# Reading a nanobody interface on the kinase RsbW

The target was the serine/threonine-protein kinase RsbW from Marinovum: MEPVAKPRITAHRISLNTRTGGLAVRNLLGEAMVALADWGHPAEARSAVELVLAEALNNVVEHGYGFREGGPLGLEMELTAETLTCTITDHGRPFPDEALPEGRAASLEGPTAELPEGGFGWHLIRQMTSDLHYQRNDGRSKLTLHFSVV

The starting binder was this nanobody: DVQLVESGGGLVQPGGSLRLSCAASGFTFSNYVMGWFRQAPGKEREFIGAIYLSVGVTFYAVSVKGRFTISRDNSKNTLYLQMNSLRPEDTAVYYCAAREVLFIRWSGSYDYWGQGTLVTVSS

Backbone model:
């Protein structure tokens, strides 16, 4: 049992880890959403978070691992009064030039039935987050997503 | 067992309007991205627009932006395409399609397709 001197308001934190394959992303997200619900995160905001995390995790599986199974995949979440911070960690291939793809309305121009699913996903991610940060170190990629609580 | 059924196609004059419906069954509607596509005779299939059903965020091809509107009614598991200011070049078979966001598939493309409904824009 922790000492009584801890602050009355504490940040909520969770760290979830899995490996790619089968229902791994769905199960990881299910655990994440249960945690957010337990922390009192509003239901409508949780739906947006779930969708954004799903697209981000799907990008890691597709681009980082090429749909290979067994790839390490981590999600850390920290909820404060003002911000939800989600950090996705993988050991897959980095994004080209170690930079995030641009999610652009212009990438939706022109009639093509084969618009990349990543194009929609990154546009959604950028639209629904307040900040994004990507880094690659020591064979590990880290994507940090910020959502405003208010 | 996902099923998508389009309806509402028909003959319409240039400058007219038409509303297509896509009735969906066999899945939790809000877990999907749904899209509208069309294919004119002798042409490749063309993306029209999409909607993330849970949050209502929409995307449109430049060729239809400002003229077409995608909406949904989650209580009826139905996707709509409102087409205004129709032109002869909008003549095509229109398809709805669905992709589950929360489940990775090999291609990441749309997994389920309707049979299509014909729209003809002619004087």
């Amino acid at each position: 049992m922790e000492p009584v001197a801890k602050p009355r308001i504490t940040a909520h934190r969770i760290s979830l880890n899995t490996r790619t394959g089968g229902l791994a992303v769905r199960n990881l997200l299910g655990e994440a959403m249960v945690a957010l619900a337990d922390w009192g995160h509003p239901a409508e905001a949780r739906s947006a978070v779930e969708l954004v995390l799903a697209e981000a995790l799907n990008n890691v599986v597709e681009h980082g691992y090429g749909f290979r199974e067994g790839g390490p995949l981590g999600l850390e979440m920290e909820l404060t009064a003002e911000t939800l911070t989600c950090t996705i960690t993988d050991h897959g291939r980095p994004f080209p030039d170690e930079a995030l793809p641009e999610g652009r309305a212009a990438s939706l121009e022109g009639p093509t039935a084969e618009l990349p699913e990543g194009g929609f996903g990154w546009h959604l991610i950028r639209q629904m987050t307040s900040d994004l940060h990507y880094q690659r170190n020591d064979g590990r990629s880290k994507l940090t997503l910020h959502f405003s609580v208010v | 067992d996902v099923q998508l059924v389009e309806s509402g196609g028909g003959l319409v004059q240039p400058g007219g309007s038409l509303r297509l419906s896509c009735a969906a069954s066999g899945f939790t509607f809000s877990n999907y991205v749904m899209g509208w596509f069309r294919q004119a005779p002798g042409k490749e299939r063309e993306f029209i627009g999409a909607i993330y059903l849970s949050v209502g965020v929409t995307f449109y091809a430049v060729s239809v932006k400002g003229r077409f509107t995608i909406s949904r009614d989650n209580s009826k598991n139905t996707l709509y395409l409102q087409m205004n200011s129709l032109r002869p070049e909008d003549t095509a078979v229109y398809y709805c399609a669905a992709r589950e966001v929360l489940f990775i598939r090999w291609s990441g493309s749309y997994d389920y397709w309707g049979q299509g409904t014909l729209v003809t824009v002619s004087s």

The site on RsbW was largely helical. It mixed hydrophobic side chains, including L51, F120 and L124, with charged ones, including R26, E50 and E55, and extended onto loops bearing F67 and E117. The nanobody met it with CDR2, CDR3 and part of its framework. Residues are numbered sequentially along each chain, not by an antibody scheme.

Every structure and outcome here was computed, and none was measured. Each variant was made from, and compared with, the best design up to that point, called the parent.

## 1. V57→T

The CDR2 mutation V57→T scored below the starting design and was not kept. Valine had rested against the target's L124, whereas the threonine variant could not be placed on the target with confidence. Threonine has nearly the shape of valine but trades a methyl for a hydroxyl, so a polar group may have been unwelcome so close to the leucine.

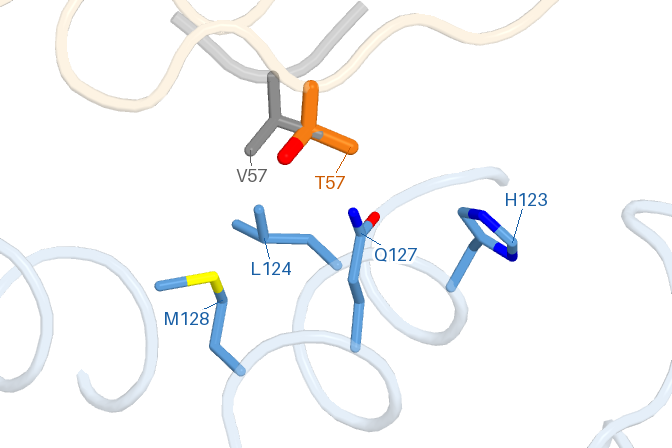
V57→T beside target residues H123, L124, Q127 and M128, with the old side chain in gray, the new one in orange and the target's residues in blue. Each close-up shows one of several predicted models, with close polar atoms joined by dashes; only those that persist from model to model count as bonds in the text.

## 2. Y52→I and V55→T

With Y52→I and V55→T made together in CDR2, predicted affinity fell sharply, and the parent stayed. Y52 had lain against the target's L51, E55 and L124 and hydrogen-bonded to E55, while V55 had touched L51.

No reliable pose emerged for the variant. Isoleucine lacks tyrosine's ring and hydroxyl, and threonine brings polarity to a hydrophobic contact. Either could have contributed, and the pair cannot be separated here.

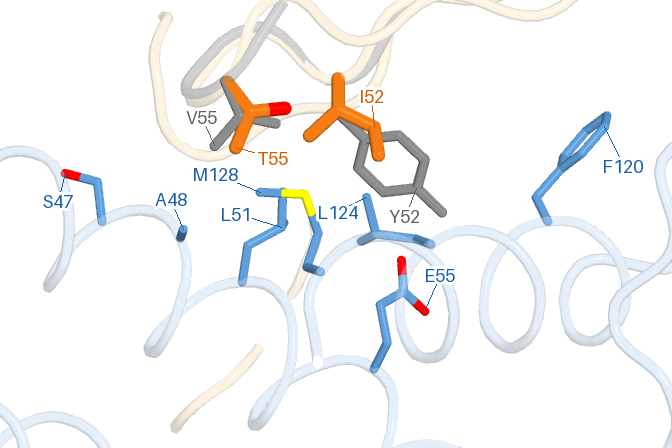
Y52→I and V55→T, with the variant laid onto the parent's pose, near target residues including L51, E55 and L124.

## 3. E100→D

E100→D, in CDR3, was predicted to boost binding, and this variant became the parent. Both glutamate and aspartate formed a salt bridge with the target's R26, so the contacts alone do not explain the gain. Aspartate is one methylene shorter and may have held the same charge in place with less flexibility to give up.

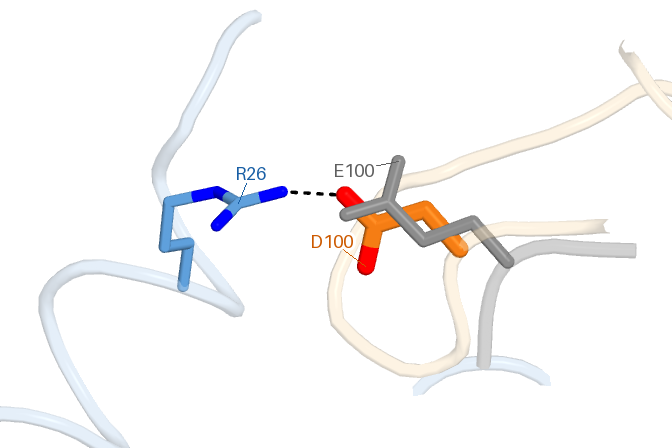
E100→D next to the target's R26.

## 4. R99→D

Reversing a CDR3 charge with R99→D was computed to be strongly unfavorable, so arginine remained. R99 had formed a salt bridge with the target's E55, and the variant yielded no trustworthy binding geometry. The likely explanation is that a long, positive partner for E55 was replaced by a short, negative side chain that would tend to repel it.

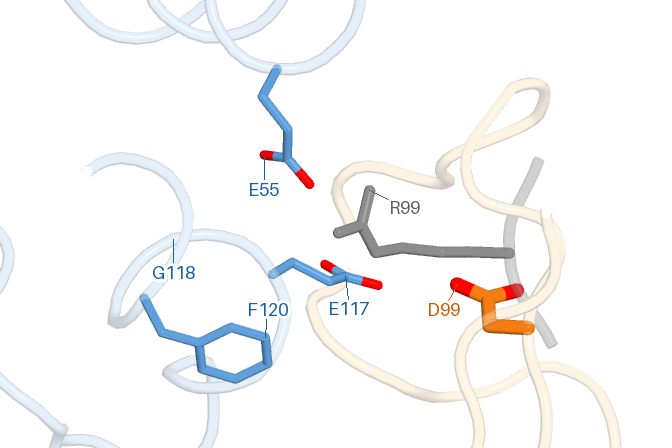
R99→D with target residues E55, E117, G118 and F120.

## 5. F103→S

Predicted affinity rose with F103→S in CDR3, and the mutation was carried forward. Phenylalanine had leaned on the target's L23, while serine hydrogen-bonded to R26 instead. The new bond need not have been the cause of the gain: this position may simply have suited a polar side chain better than a bulky hydrophobic ring.

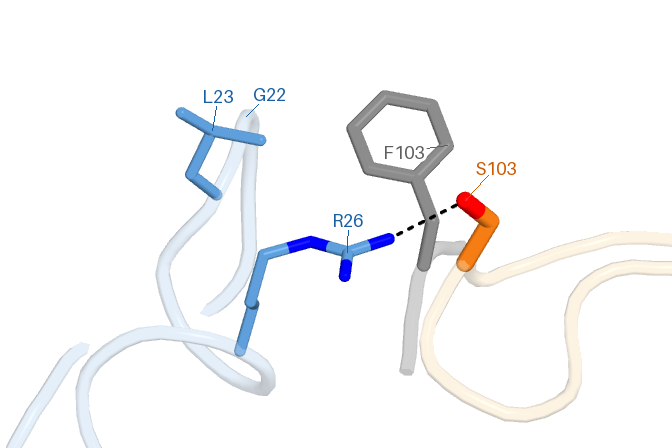
F103→S near target residues G22, L23 and R26.

## 6. S54→R and W106→P

A variant combining S54→R in CDR2 with W106→P in CDR3 scored above the parent and replaced it. S54 had only grazed the target's L51. Arginine lay along S47 and L51, hydrogen-bonded to both the side chain and the backbone of S47, and made a salt bridge with E50.

At position 106, proline kept tryptophan's contact with the target's F67 but gave up E62. Elsewhere, the binder's V55, F59 and L102 lost touch with the target's A48, L124 and R26, respectively. Arginine's new interactions offer a plausible source of the gain, but proline could also have stiffened CDR3, and this variant isolated neither effect.

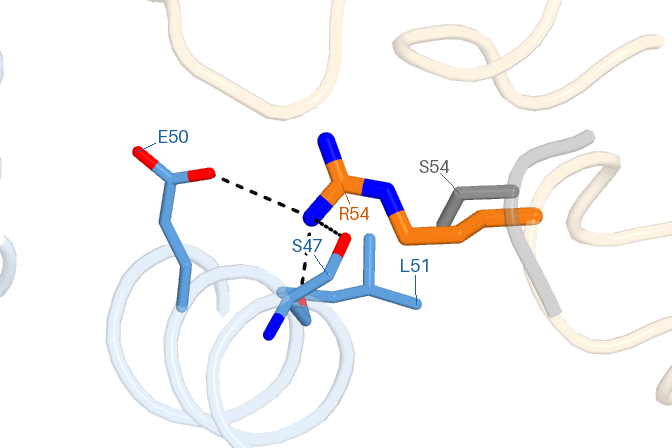
S54→R with target residues S47, E50 and L51.

## 7. R54→K and P106→G

Changing the same positions again, with R54→K and P106→G, was predicted to diminish binding, and neither mutation was kept. Of arginine's interactions, lysine retained only the packing against the target's S47. Glycine merely brushed E62 and F67.

The binder's S103 also lost its hydrogen bond to R26, although F59 and L102 regained their contacts with the target's L124 and R26. Lost polar interactions, a looser CDR3, or both could account for the decline.

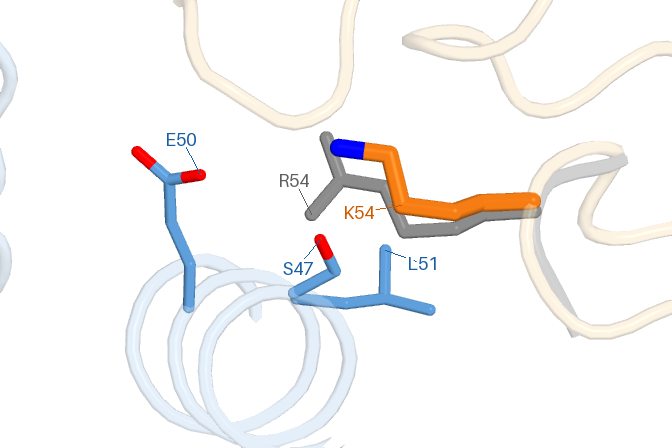
R54→K beside target residues S47, E50 and L51.

## 8. V57→Y

V57→Y in CDR2 left predicted affinity essentially unchanged, and the parent kept its valine. Both side chains touched the target's L124 and Q127. Around them, the binder's V55 picked up M128 and L102 picked up R26, while R54 lost its contact with L51. The position evidently had room for a ring, which could offer L124 a nonpolar face much as valine did, but the extra size brought no clear benefit.

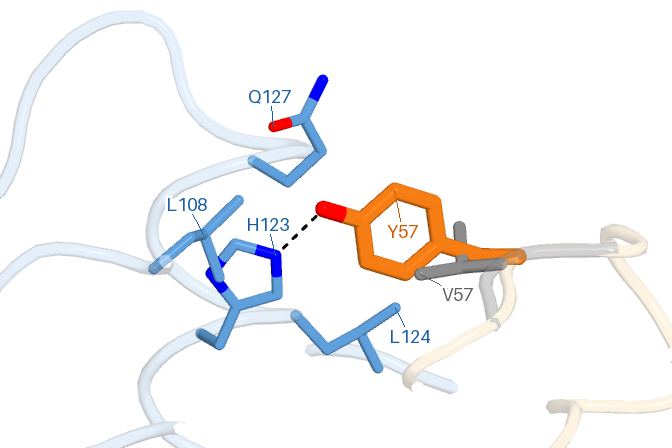
V57→Y among target residues L108, H123, L124 and Q127.

## 9. L102→D

The CDR3 mutation L102→D was computed to be unfavorable and was dropped. Leucine had packed against the target's E50, and aspartate put a negative charge close to that same glutamate. Repulsion and the loss of nonpolar surface probably both mattered.

The effects spread beyond the mutation. The binder's R54 lost a hydrogen bond to S47, and F37 and V101 parted from the target's L115 and E55, though V55 gained a contact with M128.

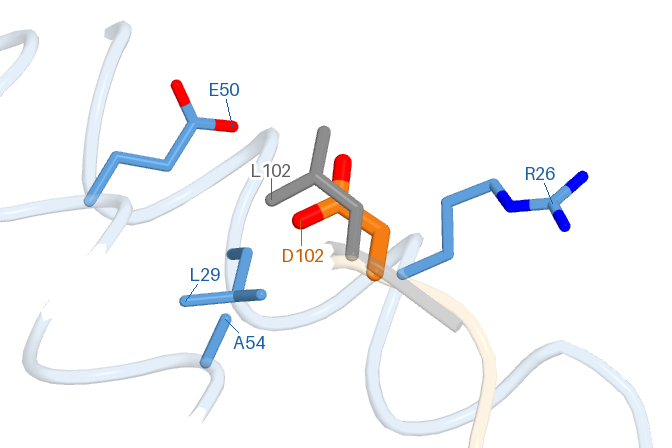
L102→D with target residues R26, L29, E50 and A54.

## 10. L102→F

At the same position, L102→F was predicted to boost binding, giving a new parent. Where leucine had contacted the target's E50, phenylalanine reached L29, L51 and A54 as well. The binder's A50 also came against F120, and V55 against A48.

The ring appears to have filled a hydrophobic patch that leucine left uncovered. A position next to a charged target residue can still favor a nonpolar side chain when such a patch lies within reach.

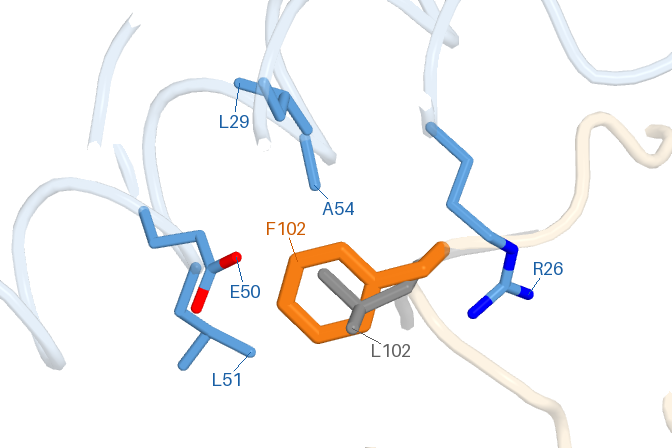
L102→F with target residues R26, L29, E50, L51 and A54.

## 11. Y52→H

Y52→H in CDR2 scored far below the parent, so tyrosine stayed. Histidine touched the same target residues, L51, E55, F120 and L124, and even kept a hydrogen bond to E55. The losses appeared at other binder positions: R54 and F102 no longer packed against L51, nor V101 against E55.

Histidine's own contacts do not explain so large a drop. One reading is that its smaller, more polar ring filled the space less well and gave the surrounding side chains less support.

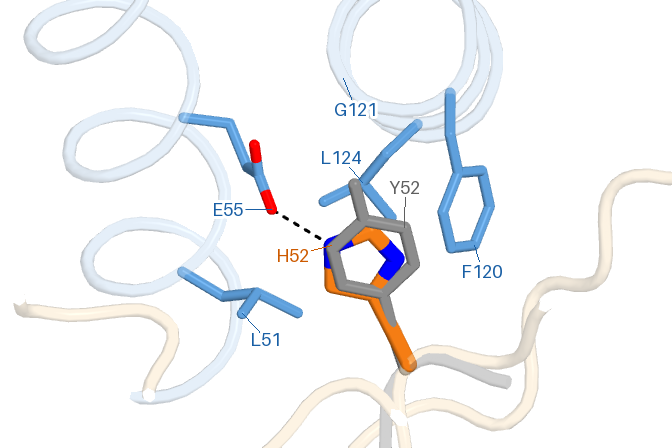
Y52→H amid target residues L51, E55, F120, G121 and L124.

## 12. R54→K

When R54→K was made alone, predicted affinity fell, and the parent was retained. This time lysine kept the salt bridge with the target's E50 as well as the contact with S47. It lacked arginine's hydrogen bonds to S47 and its packing against L51, and the binder's V55 and F102 lost contact with A48 and L51, respectively.

Positive charge alone therefore seemed insufficient. Arginine's broad, flat guanidinium group can donate hydrogen bonds across a wider span than lysine's amine, which may have let it serve S47 and E50 at once.

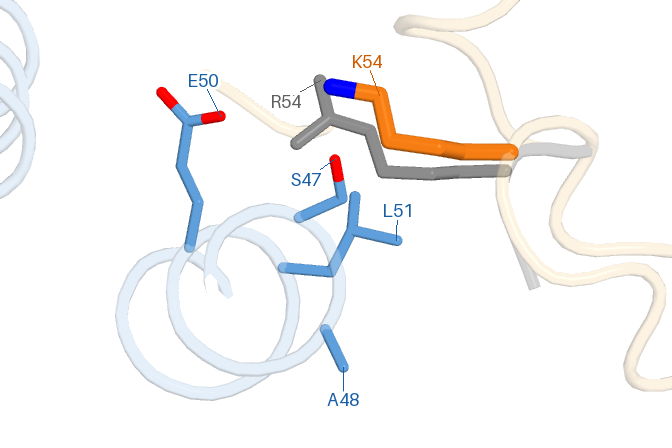
R54→K near target residues S47, A48, E50 and L51.

## 13. R54→Y

An aromatic replacement, R54→Y, was predicted to diminish binding and was set aside. Tyrosine still rested on the target's S47, but the hydrogen bonds, the E50 salt bridge and the L51 contact were gone, as was the contact between the binder's V55 and A48. Bulk and a hydroxyl apparently could not substitute for arginine's combination of reach, charge and hydrogen bonding.

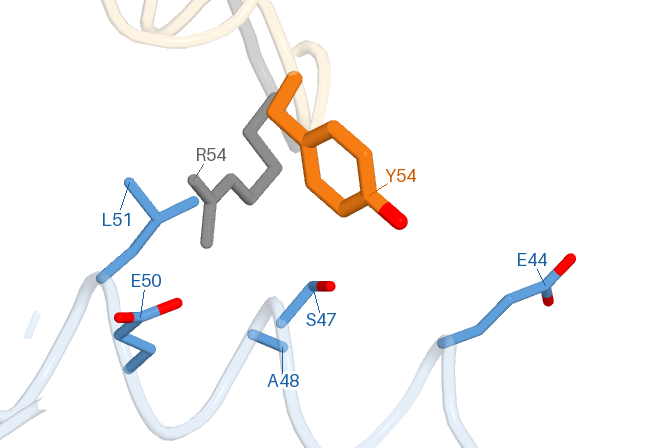
R54→Y near target residues E44, S47, A48, E50 and L51.

## 14. S103→R

S103→R in CDR3 was computed to be roughly neutral, and serine stayed. Serine's hydrogen bond to the target's R26 disappeared, and arginine made only glancing contact with N58. That suggests the bond was dispensable, and that the earlier gain at this position owed more to replacing phenylalanine with something polar.

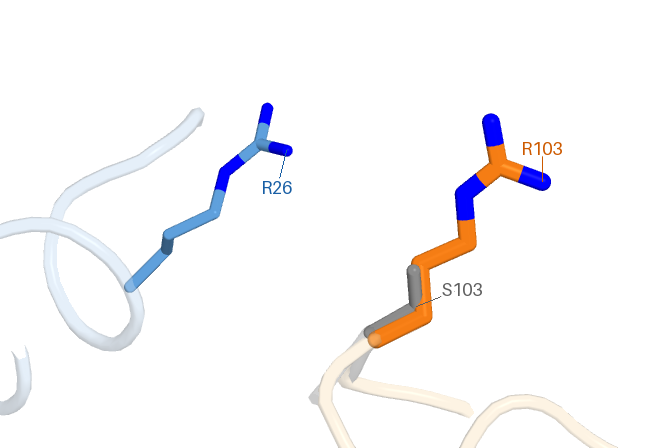
S103→R beside the target's R26.

## 15. G108→Q

Farther along CDR3, G108→Q scored about level with the parent and was not adopted. Glycine had skimmed the target's E117 and G118, and glutamine made similarly faint contact with G119 and F120. The position seemed to lie at the rim of the interface, where an added side chain found room but no useful partner.

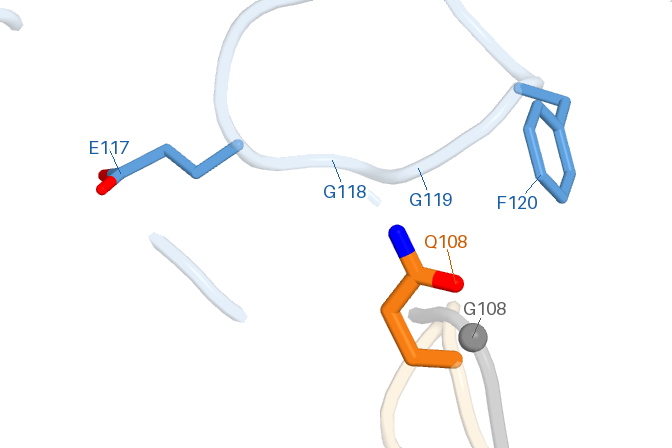
G108→Q alongside target residues E117, G118, G119 and F120.

## 16. F102→G and Y110→E

The CDR3 pair F102→G and Y110→E sent predicted affinity steeply down, and the parent stood. F102 had covered the target's L29, E50, L51 and A54, while Y110 had lightly touched E117 and F120. Neither replacement held a consistent contact. The nanobody also shifted on the target, separating its A50 from F120 and costing Y52 its packing against E55 and R54 a hydrogen bond to S47.

Removing the F102 ring is an obvious suspect, but a new negative charge near the target's E117 could also have hurt, so the loss belongs to the pair.

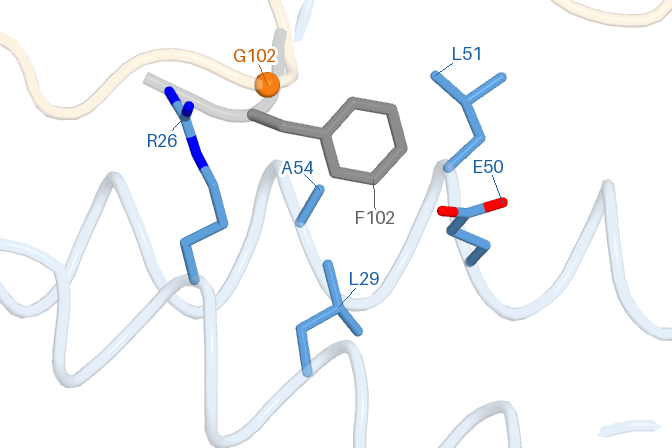
F102→G with target residues R26, L29, E50, L51 and A54.

## What RsbW wants from a binder

The best design carried S54→R, E100→D, L102→F, F103→S and W106→P. It scored far above the start, and its interface was predicted with confidence.

Its sequence was: DVQLVESGGGLVQPGGSLRLSCAASGFTFSNYVMGWFRQAPGKEREFIGAIYLRVGVTFYAVSVKGRFTISRDNSKNTLYLQMNSLRPEDTAVYYCAARDVFSIRPSGSYDYWGQGTLVTVSS

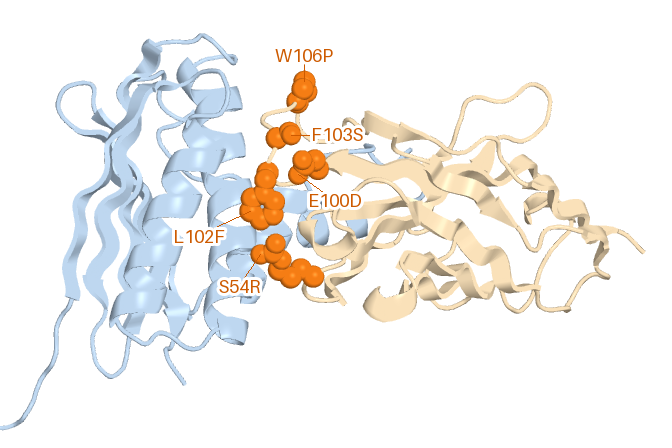
The whole final complex, with the target in pale blue, the binder in pale orange and the side chains that differ from the start as orange spheres.

The predictions favored aromatic packing around the target's L51. On the binder, that meant tyrosine at 52, which also reached F120 and L124 and hydrogen-bonded to E55, and phenylalanine at 102, which extended to L29 and A54. They also favored well-matched charges around this core: arginine at 54 for the target's S47 and E50, arginine at 99 for E55, and aspartate over glutamate at 100 for R26.

In the final model, the binder's F47 and F59 added packing against F120, I104 and P106 lay against F67, and S107 hydrogen-bonded to E62, though none of these was tested alone. Other binder positions were more permissive: 57 took valine or tyrosine, 103 took serine or arginine, and 108 took glycine or glutamine.

The predictions argued against acidic side chains at 99 and 102, where they would face the target's glutamates, and against phenylalanine at 103. They also warned against trusting resemblance. Threonine for valine at 57, lysine for arginine at 54 and, most of all, histidine for tyrosine at 52 each lowered predicted affinity.